# Shaping an antibody against ferredoxin

Ferredoxin presents an awkward mix of chemistry. At this site, loops rich in cysteine and small or nonpolar residues lie beside a helix bearing both acidic and basic side chains. A binder has to cover the nonpolar surface while making up for the water it strips from nearby polar groups.

The ferredoxin target: MGKYKLEHDRPNCIGCGACAAVCPEFWEMVEDGKSDIKGAPTRSDHWQEAEFDEKDFEGNKEAADACPVNVIHITNKETGEKVI

The starting antibody Fv: VH: QVQLVQSGAEVKKPGASVKVSCKASGYTFTKEWMHWVRQAPGQGLEWMGTILVKVGLPNYAQKFQGRVSMTRDTSTSTVYMELSSLRYEDTAVYYCARPRKIETGRRGSGKKMAIDYWGQGTLVTVSS VL: QSVLTQPASVSGSPGQSITISCTGTSSDVGLLNFLSWYQQHPGKAPKLMIYEATKLSSGVSSRFSGSKSGNTASLTISGLQAEDEADYYCFSRASNGEHVFGGGTKLTVL

Here is the predicted structure of the unmutated complex.
Amino acid sequence: MGKYKLEHDRPNCIGCGACAAVCPEFWEMVEDGKSDIKGAPTRSDHWQEAEFDEKDFEGNKEAADACPVNVIHITNKETGEKVI
Amino acid sequence: QVQLVQSGAEVKKPGASVKVSCKASGYTFTKEWMHWVRQAPGQGLEWMGTILVKVGLPNYAQKFQGRVSMTRDTSTSTVYMELSSLRYEDTAVYYCARPRKIETGRRGSGKKMAIDYWGQGTLVTVSS
Amino acid sequence: QSVLTQPASVSGSPGQSITISCTGTSSDVGLLNFLSWYQQHPGKAPKLMIYEATKLSSGVSSRFSGSKSGNTASLTISGLQAEDEADYYCFSRASNGEHVFGGGTKLTVL
Repeated sequence: MGKYKLEHDRPNCIGCGACAAVCPEFWEMVEDGKSDIKGAPTRSDHWQEAEFDEKDFEGNKEAADACPVNVIHITNKETGEKVI
Repeated sequence: QVQLVQSGAEVKKPGASVKVSCKASGYTFTKEWMHWVRQAPGQGLEWMGTILVKVGLPNYAQKFQGRVSMTRDTSTSTVYMELSSLRYEDTAVYYCARPRKIETGRRGSGKKMAIDYWGQGTLVTVSS
Repeated sequence: QSVLTQPASVSGSPGQSITISCTGTSSDVGLLNFLSWYQQHPGKAPKLMIYEATKLSSGVSSRFSGSKSGNTASLTISGLQAEDEADYYCFSRASNGEHVFGGGTKLTVL
């Protein structure tokens, strides 16, 4: 289990490509023009969810920071803190 | 101090192209988006598009799609906006503008923010 | 087509409070959380006054405040002063994915 929860409000993604460009290890652009968290299951609300450890924090934080519509969220699972 | 210094005024004929530069200093150039905003004489502000400097990824307003190109040169910390097929209505002051970078700390301060720094503006006049 | 609608002009006397509105579509409601307000004096670049709909930018007088309700954001200026005479713009992300400025409001101080 990773230290951080990564969430993507995919329905509201606009397909700007920033997350995939800055963090290609976790993010990819797909055929409907939106981005996916690679390999992440889709929840019933159509969000995507994954976990990652501290080594991937900088990359995923950068992806979330670059998102112009703020649809990428990071929660510290150990503290409950919403990072973004 | 953050500074955005733009190239000088230009006069162009209809059908020509113009390329405006914006040299950035005082911050980590590659960590930010850069917007381009124009204002025709006596008119309001009009967002033209933005570029994610790190990777050179542009997002253009649909009105300008096909006529605008936004690029950057990381070695000179400069962004460029090129507008082609100029018309009289393209006469305007063109601004580069940086959205406010979010803050230190690990809490929720990474949300995309308002434009906090503006270039001095570049007047482009389209006349015969 | 996404549009942020502002009144073309508003006016007030020194010492009064005035409110400038910025209305998006119903699909813009959640996006107004990212809305910002700018003041522009003639011949100058815009100045950020309010960000995230309600937060005062550093160095800006507390006479300026922002609020939102439904699909409308509002800029309120209390204790109106002559130097407040300027053009005011809202700016946000529209539901179509573009950034957009409102049409602008000219504030006249009588």

Residues are numbered sequentially along each chain, not by an antibody convention. All structures and effects on binding here are computational predictions, not measurements. Each variant is built from the best design so far, called the reference, and compared with it.

## 1. Heavy-chain Leu57→Ile/Gly108→Val

Leu57, in CDR-H2, rests against target Gly17 and Ala18, while Gly108, in CDR-H3, grazes target Val83 and Ile84. Compared with the reference, this variant shows a large loss of predicted affinity.

It cannot be placed reliably on the target, so there are no new contacts to read. Both new side chains branch close to the backbone and may fit poorly, but either could be responsible.

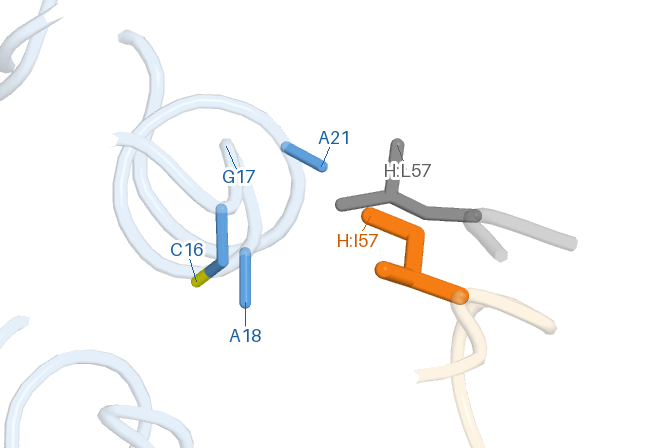
Heavy-chain Leu57→Ile, with the old side chain in gray, the new one in orange, and target Cys16, Gly17, Ala18 and Ala21 in blue. These views use one predicted model apiece and draw its polar contacts as dashes; some don't hold up in repeat predictions, and the text doesn't count them.

## 2. Light-chain Gly97→Pro

Gly97, in CDR-L3, makes only glancing contact with target Ile14. The variant's modelled hold on the target is firmer, and it becomes the reference.

Pro97 merely brushes target Ile14, Gly15 and Cys16. Elsewhere, light-chain Phe34 meets target Val69 and light-chain Arg93 hydrogen-bonds to the backbone of target Asn12, though some CDR-H2 packing is lost. Proline may act indirectly, by restricting the loop's shape.

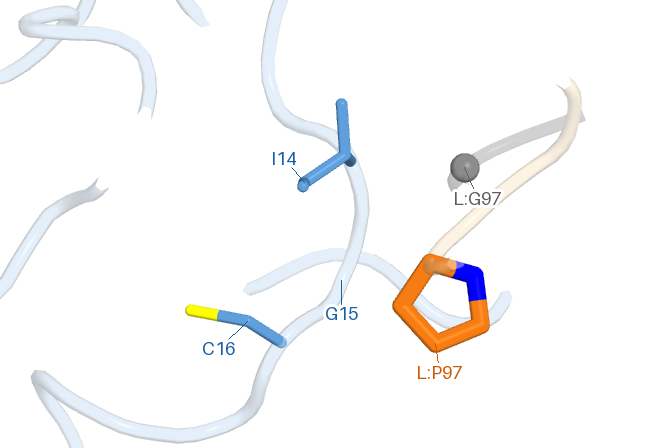
Light-chain Gly97→Pro beside target Ile14, Gly15 and Cys16, with the old binder laid onto the new pose.

## 3. Heavy-chain Lys111→Arg

Lys111, in CDR-H3, has no consistent partner on the target. Predicted binding comes out level with the reference, which stays in place.

Arg111 just reaches target Asn70, and light-chain Arg93 loses its bond to target Asn12. Trading one positive side chain for another seems to offer little here.

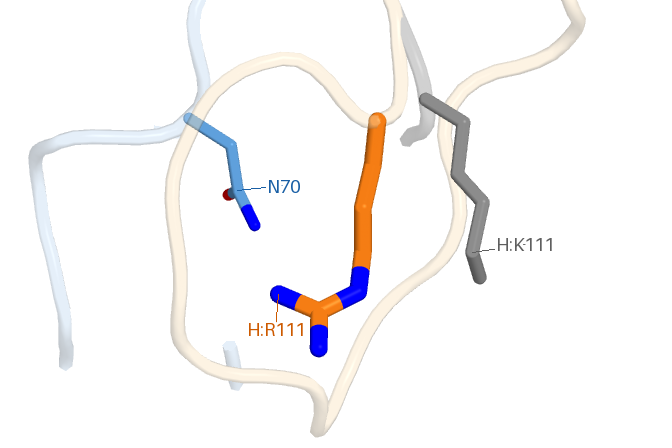
Heavy-chain Lys111→Arg near target Asn70, with the old binder overlaid on the new pose.

## 4. Heavy-chain Arg106→Ser / light-chain Arg93→Ile/Pro97→Gly

In the current reference, Arg106 of CDR-H3 makes no lasting contact. In CDR-L3, Arg93 bonds to the backbone of target Asn12 and leans on Ile14, while Pro97 skims target Ile14 through Cys16. Predicted affinity increases, and all three substitutions carry forward, including the return to glycine.

Ile93 gives up the hydrogen bond but stays against target Ile14, and Ser106 remains unengaged. A nonpolar side chain plausibly suits that neighbor better than a charged one, although its contribution is not isolated.

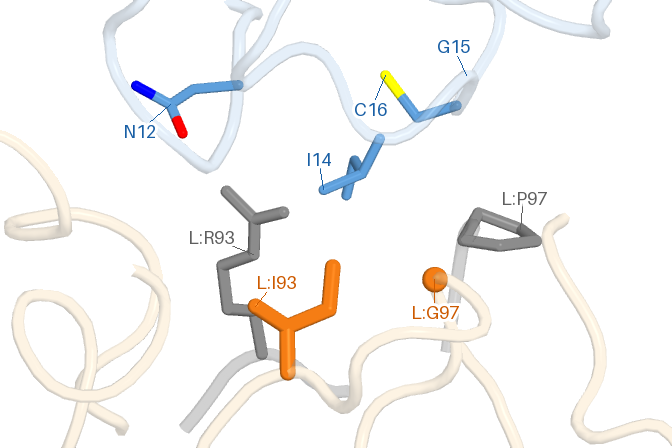
Light-chain Arg93→Ile/Pro97→Gly with target Asn12, Ile14, Gly15 and Cys16.

## 5. Heavy-chain Met113→Arg

Met113, in CDR-H3, lies against target Val69. The binder carrying arginine shows a gain in predicted affinity and becomes the reference.

Arg113 hydrogen-bonds to the backbone of target Asp65, and the pose shifts. Heavy-chain Ser106 now bonds to target Glu81, while heavy-chain Arg107 leaves target His73 and Lys82 for Tyr4 and Glu54. Arginine can donate hydrogen bonds to a backbone carbonyl, as methionine's side chain cannot, and this may anchor the new arrangement.

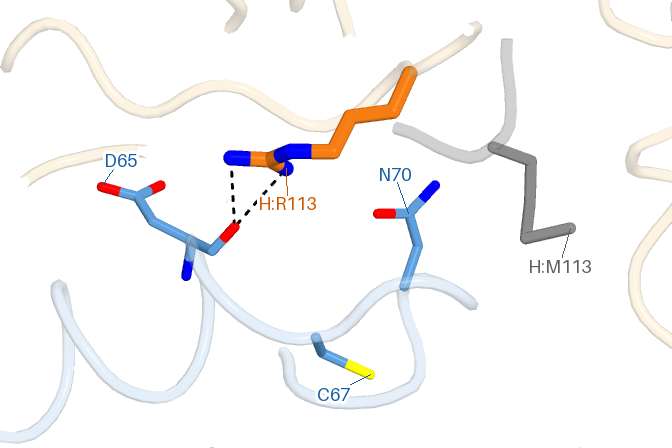
Heavy-chain Met113→Arg with target Asp65, Cys67 and Asn70, the old binder superimposed on the new pose.

## 6. Heavy-chain Leu57→Asn/Lys112→Arg

Leu57 covers target Gly17, and Lys112, in CDR-H3, lightly touches target Asn70. Judged against the reference, the variant's computed hold is far looser, and it is set aside.

Asn57 forms a hydrogen bond to the backbone of target Cys16, while Arg112 finds no regular partner. The new bond may be poor compensation for leucine's nonpolar cover, though Arg112 could share the blame.

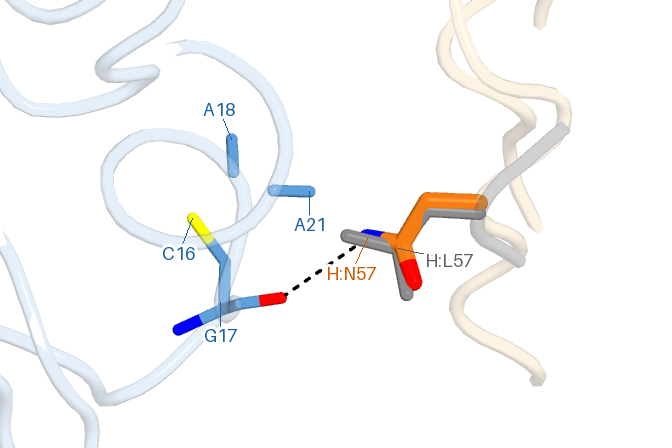
Heavy-chain Leu57→Asn facing target Cys16, Gly17, Ala18 and Ala21.

## 7. Heavy-chain Gly110→Tyr

Gly110, in CDR-H3, hydrogen-bonds through its backbone to target Asp65. Predicted affinity is maintained, and the reference keeps glycine.

Tyr110 preserves that bond, and heavy-chain Ser109 gains one to the backbone of target Val83. The ring itself finds no steady contact, suggesting that there is room for it but little for it to do.

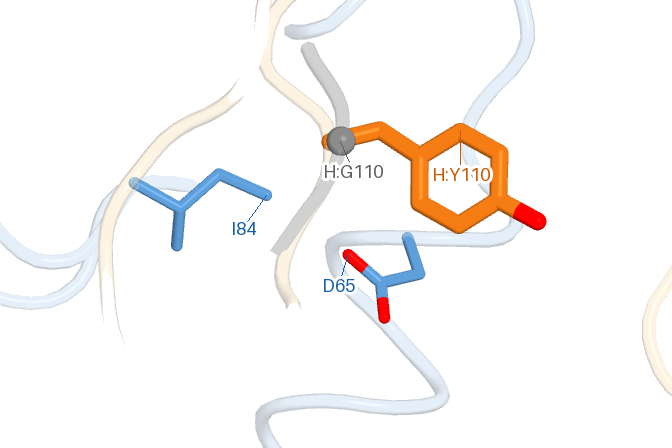
Heavy-chain Gly110→Tyr near target Asp65 and Ile84.

## 8. Heavy-chain Val55→Arg/Ser106→Gly

Val55, in CDR-H2, sits against target Ala21, and Ser106 bonds to target Glu81. The result is a large loss of predicted binding, so neither substitution is kept.

Arg55 contacts target Ala21 and Val22 and bonds to the former's backbone. However, Gly106 loses target Glu81, and heavy-chain Arg107 releases target Tyr4, Glu54 and Phe57. Placing a charge against a nonpolar patch may be costly, as may loosening CDR-H3; the effects cannot be separated.

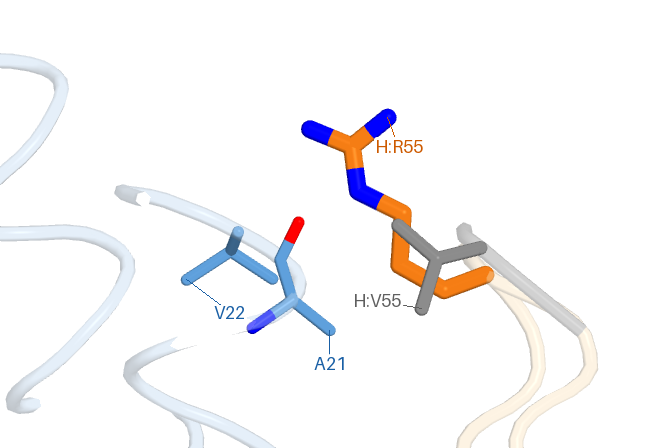
Heavy-chain Val55→Arg beside target Ala21 and Val22.

## 9. Light-chain Ile93→Lys

Ile93 now nestles against target Pro68 and Val69. With lysine there, the binder shows a large loss of predicted affinity, and isoleucine stays.

No dependable pose emerges. Burying a charge against these nonpolar residues is a likely penalty. Arginine was accommodated here earlier, perhaps helped by its more diffuse charge and a different pose.

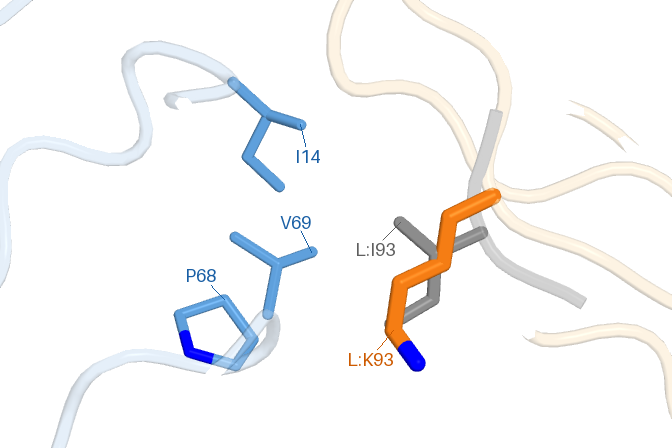
Light-chain Ile93→Lys with target Ile14, Pro68 and Val69.

## 10. Heavy-chain Arg107→Tyr

Arg107, in CDR-H3, has a hydrogen bond to target Tyr4, a salt bridge to target Glu54 and contact with target Phe57. The modelled hold is neither firmer nor looser, leaving the reference unchanged.

Tyr107 only skims target Glu81 and Lys82, and heavy-chain Ser106 loses its hydrogen bond. Arginine's interactions may be worth little overall, as is common where water competes for polar groups.

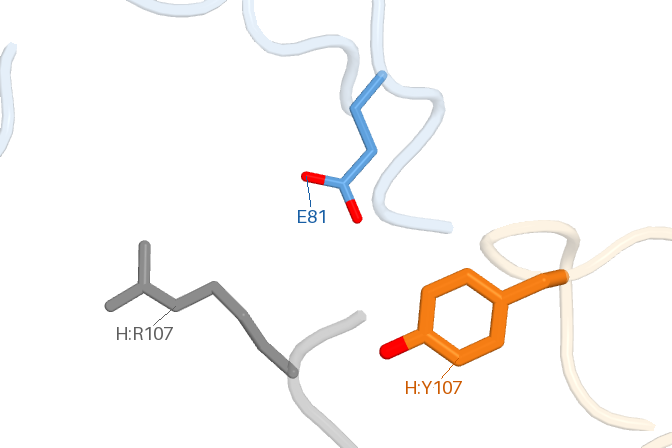
Heavy-chain Arg107→Tyr near target Glu81, with the old binder laid onto the new pose.

## 11. Heavy-chain Arg107→Gly

This substitution removes the side chain that reaches target Tyr4, Glu54 and Phe57 altogether. Computed binding is on a par with the reference, which is retained.

Gly107 has only faint contact with target Lys82 and Val83, and the heavy-chain Ser106 bond to target Glu81 disappears again. Both that bond and the arginine side chain appear dispensable.

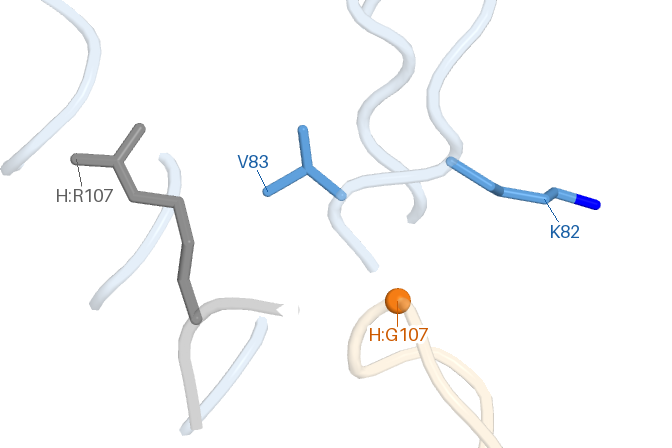
Heavy-chain Arg107→Gly near target Lys82 and Val83, with the old binder overlaid on the new pose.

## 12. Heavy-chain Gly105→His/Arg107→Ser / light-chain Phe34→Leu

Gly105, in CDR-H3, grazes target Val83, and Arg107 engages target Tyr4, Glu54 and Phe57. Phe34, in CDR-L1, rests on target Val69. Predicted affinity holds steady, and nothing carries forward.

His105 has no stable contact, Ser107 brushes target Lys82, and Leu34 still covers target Val69. That last contact may need only a nonpolar side chain, aromatic or not.

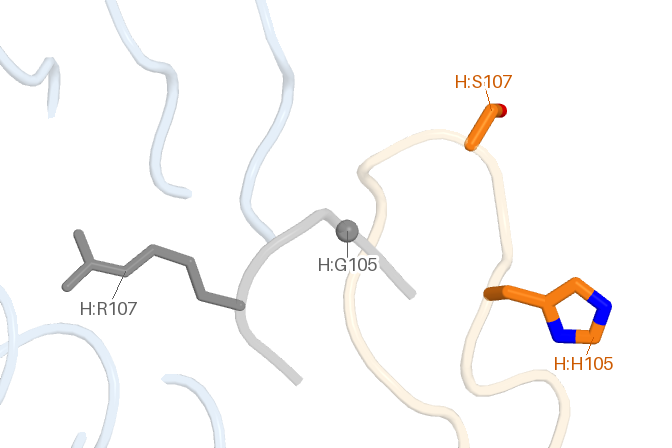
Heavy-chain Gly105→His/Arg107→Ser, with the old binder laid onto the new pose and no target residue close enough to draw.

## 13. Heavy-chain Ser109→Thr

Ser109, in CDR-H3, lies against target Ile84. Compared with the reference, the variant shows no change in predicted affinity, so serine stays.

Thr109 keeps that contact, adds target Lys61 and hydrogen-bonds to the backbone of target Val83. The contacts alone do not explain why this brings no benefit.

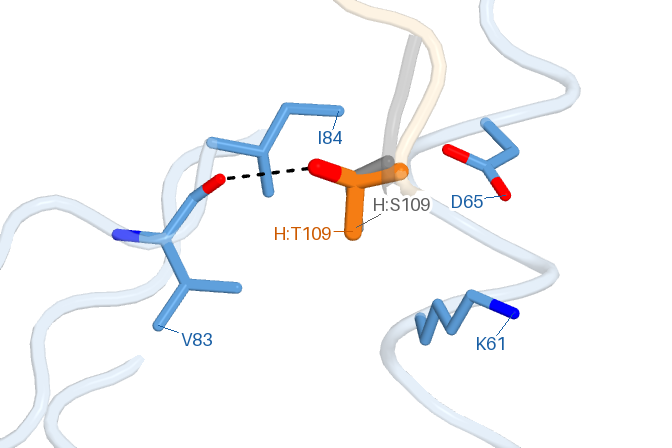
Heavy-chain Ser109→Thr among target Lys61, Asp65, Val83 and Ile84.

## 14. Heavy-chain Arg107→Ser/Ser109→Lys/Lys111→Arg

Arg107 reaches target Tyr4, Glu54 and Phe57. Ser109 and Lys111 both touch target Ile84, and the Lys111 backbone bonds to target Asn70. The modelled hold is about as firm as before, and the reference stands.

Ser107 disengages and Lys109 skims the target's C-terminal tail. Arg111 keeps lysine's contacts and adds a salt bridge to target Asp65, but also approaches positively charged target Lys61. Attraction and repulsion may roughly cancel.

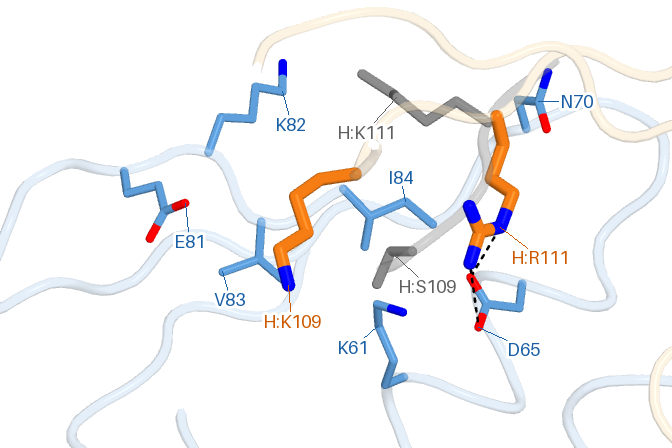
Heavy-chain Ser109→Lys/Lys111→Arg with target Lys61, Asp65, Asn70 and Glu81 through Ile84.

## 15. Heavy-chain Lys54→Ala/Arg107→Trp/Ser109→Tyr

Lys54, in CDR-H2, forms a salt bridge with target Glu62. Arg107 contacts target Tyr4, Glu54 and Phe57, and Ser109 meets target Ile84. Predicted binding falls below the reference, and the variant is dropped.

The pose shifts: Ala54 loses contact, Trp107 lies on target Lys82, and Tyr109 grazes target His73, Lys82 and Ile84. Since positions 107 and 109 tolerate other substitutions, the missing Lys54 salt bridge is the leading suspect, though the bulky rings could also contribute.

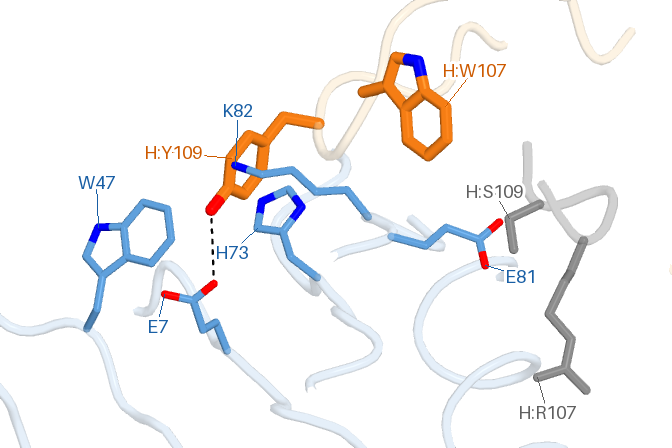
Heavy-chain Arg107→Trp/Ser109→Tyr near target His73, Glu81 and Lys82, the old binder superimposed on the new pose.

## 16. Heavy-chain Leu57→Val

Leu57, resting on target Gly17, is now changed alone. Predicted affinity decreases, so leucine remains.

Val57 makes only slight contact with target Cys16 and Ala21. Glycine offers no side chain to meet a partner halfway, so leucine's reach and shape probably matter. That would also fit the losses in the variants containing Ile57 and Asn57.

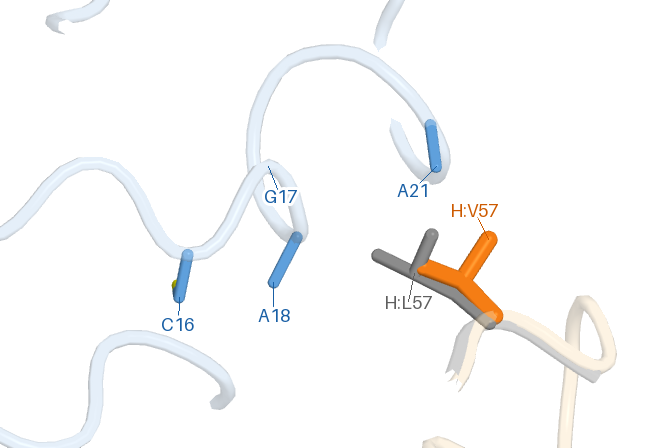
Heavy-chain Leu57→Val opposite target Cys16, Gly17, Ala18 and Ala21.

## 17. Heavy-chain Gly110→Pro / light-chain Ser95→Leu

The Gly110 backbone bonds to target Asp65, while Ser95, in CDR-L3, brushes target Ile14. The binder carrying both substitutions shows a gain in predicted affinity and becomes the reference.

Pro110 trades the hydrogen bond for packing against target Asp65, and Leu95 settles on target Asn12. Heavy-chain Trp33 gains target Pro68 as light-chain Ile93 loses it, and heavy-chain Arg107 switches its polar contacts to target Lys61 and Glu81. A stiffer CDR-H3 and broader light-chain coverage could each help, but neither is tested alone.

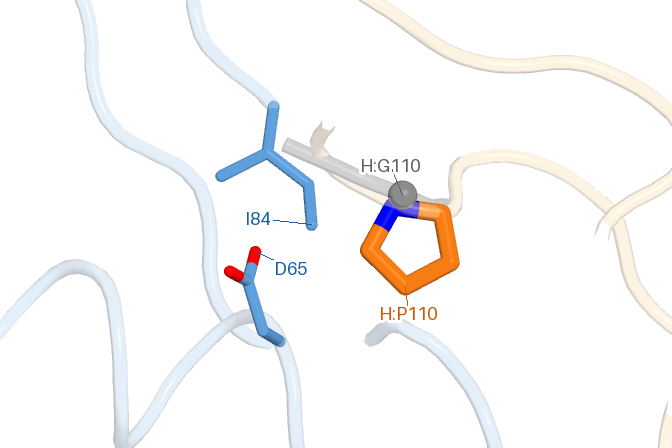
Heavy-chain Gly110→Pro beside target Asp65 and Ile84.

## 18. Heavy-chain Arg113→Met / light-chain Ala94→Leu/Leu95→Ala

Arg113 bonds to the backbones of target Asp65 and Cys67. In CDR-L3, Ala94 grazes target Ile14 and Leu95 covers target Asn12. The variant's computed hold is far looser, and the reference is kept.

Met113 touches target Pro68 but cannot replace the hydrogen bonds, and neither Leu94 nor Ala95 holds a contact. Losing arginine probably matters, given variant 5, although the light-chain substitutions may add to the cost.

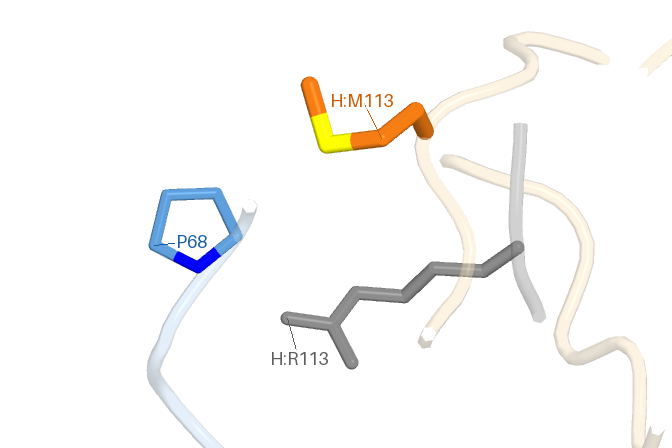
Heavy-chain Arg113→Met near target Pro68, with the old binder laid onto the new pose.

## The final design and what ferredoxin favors

The best design is variant 17, predicted to bind far better than the start. It carries heavy-chain Arg106→Ser/Gly110→Pro/Met113→Arg and light-chain Arg93→Ile/Ser95→Leu.

Its sequence: VH: QVQLVQSGAEVKKPGASVKVSCKASGYTFTKEWMHWVRQAPGQGLEWMGTILVKVGLPNYAQKFQGRVSMTRDTSTSTVYMELSSLRYEDTAVYYCARPRKIETGSRGSPKKRAIDYWGQGTLVTVSS VL: QSVLTQPASVSGSPGQSITISCTGTSSDVGLLNFLSWYQQHPGKAPKLMIYEATKLSSGVSSRFSGSKSGNTASLTISGLQAEDEADYYCFSIALNGEHVFGGGTKLTVL

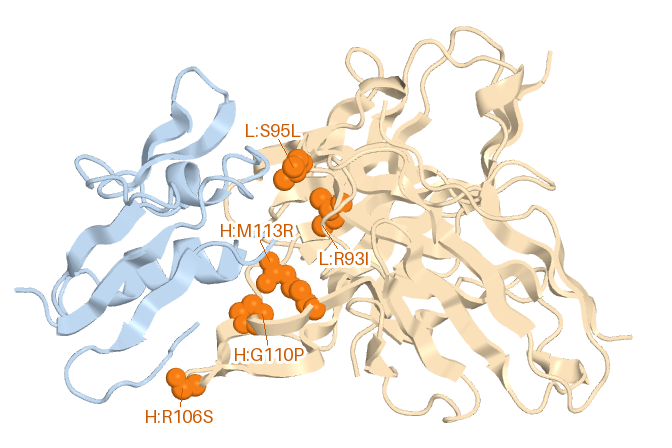
The whole final complex, with the target in pale blue, the binder in pale orange and side chains that differ from the start as orange spheres.

The predictions favor nonpolar cover over the target's loops, combined with well-placed polar anchors. The clearest evidence is for heavy-chain Arg113, donating hydrogen bonds to the target backbone at Asp65 and Cys67, and heavy-chain Leu57, reaching target Gly17. Heavy-chain Trp33, Leu52 and Asn59 also line this core, but are never varied.

On the light chain, the favored side chains are nonpolar: Ile93 against target Ile14 and Val69, phenylalanine or leucine at 34, and Leu95 over target Asn12. Support for Leu95 comes only from combined substitutions, as it does for rigid heavy-chain Pro110 and for positively charged heavy-chain Lys54 opposite target Glu62.

Heavy-chain positions 107, 109 and 111 are more forgiving, and extra contacts there bring no predicted gain. The things to avoid are lysine at light-chain 93, a shorter or differently branched side chain at heavy-chain 57, loss of heavy-chain Arg113 and, less certainly, a bulky charge at heavy-chain 55.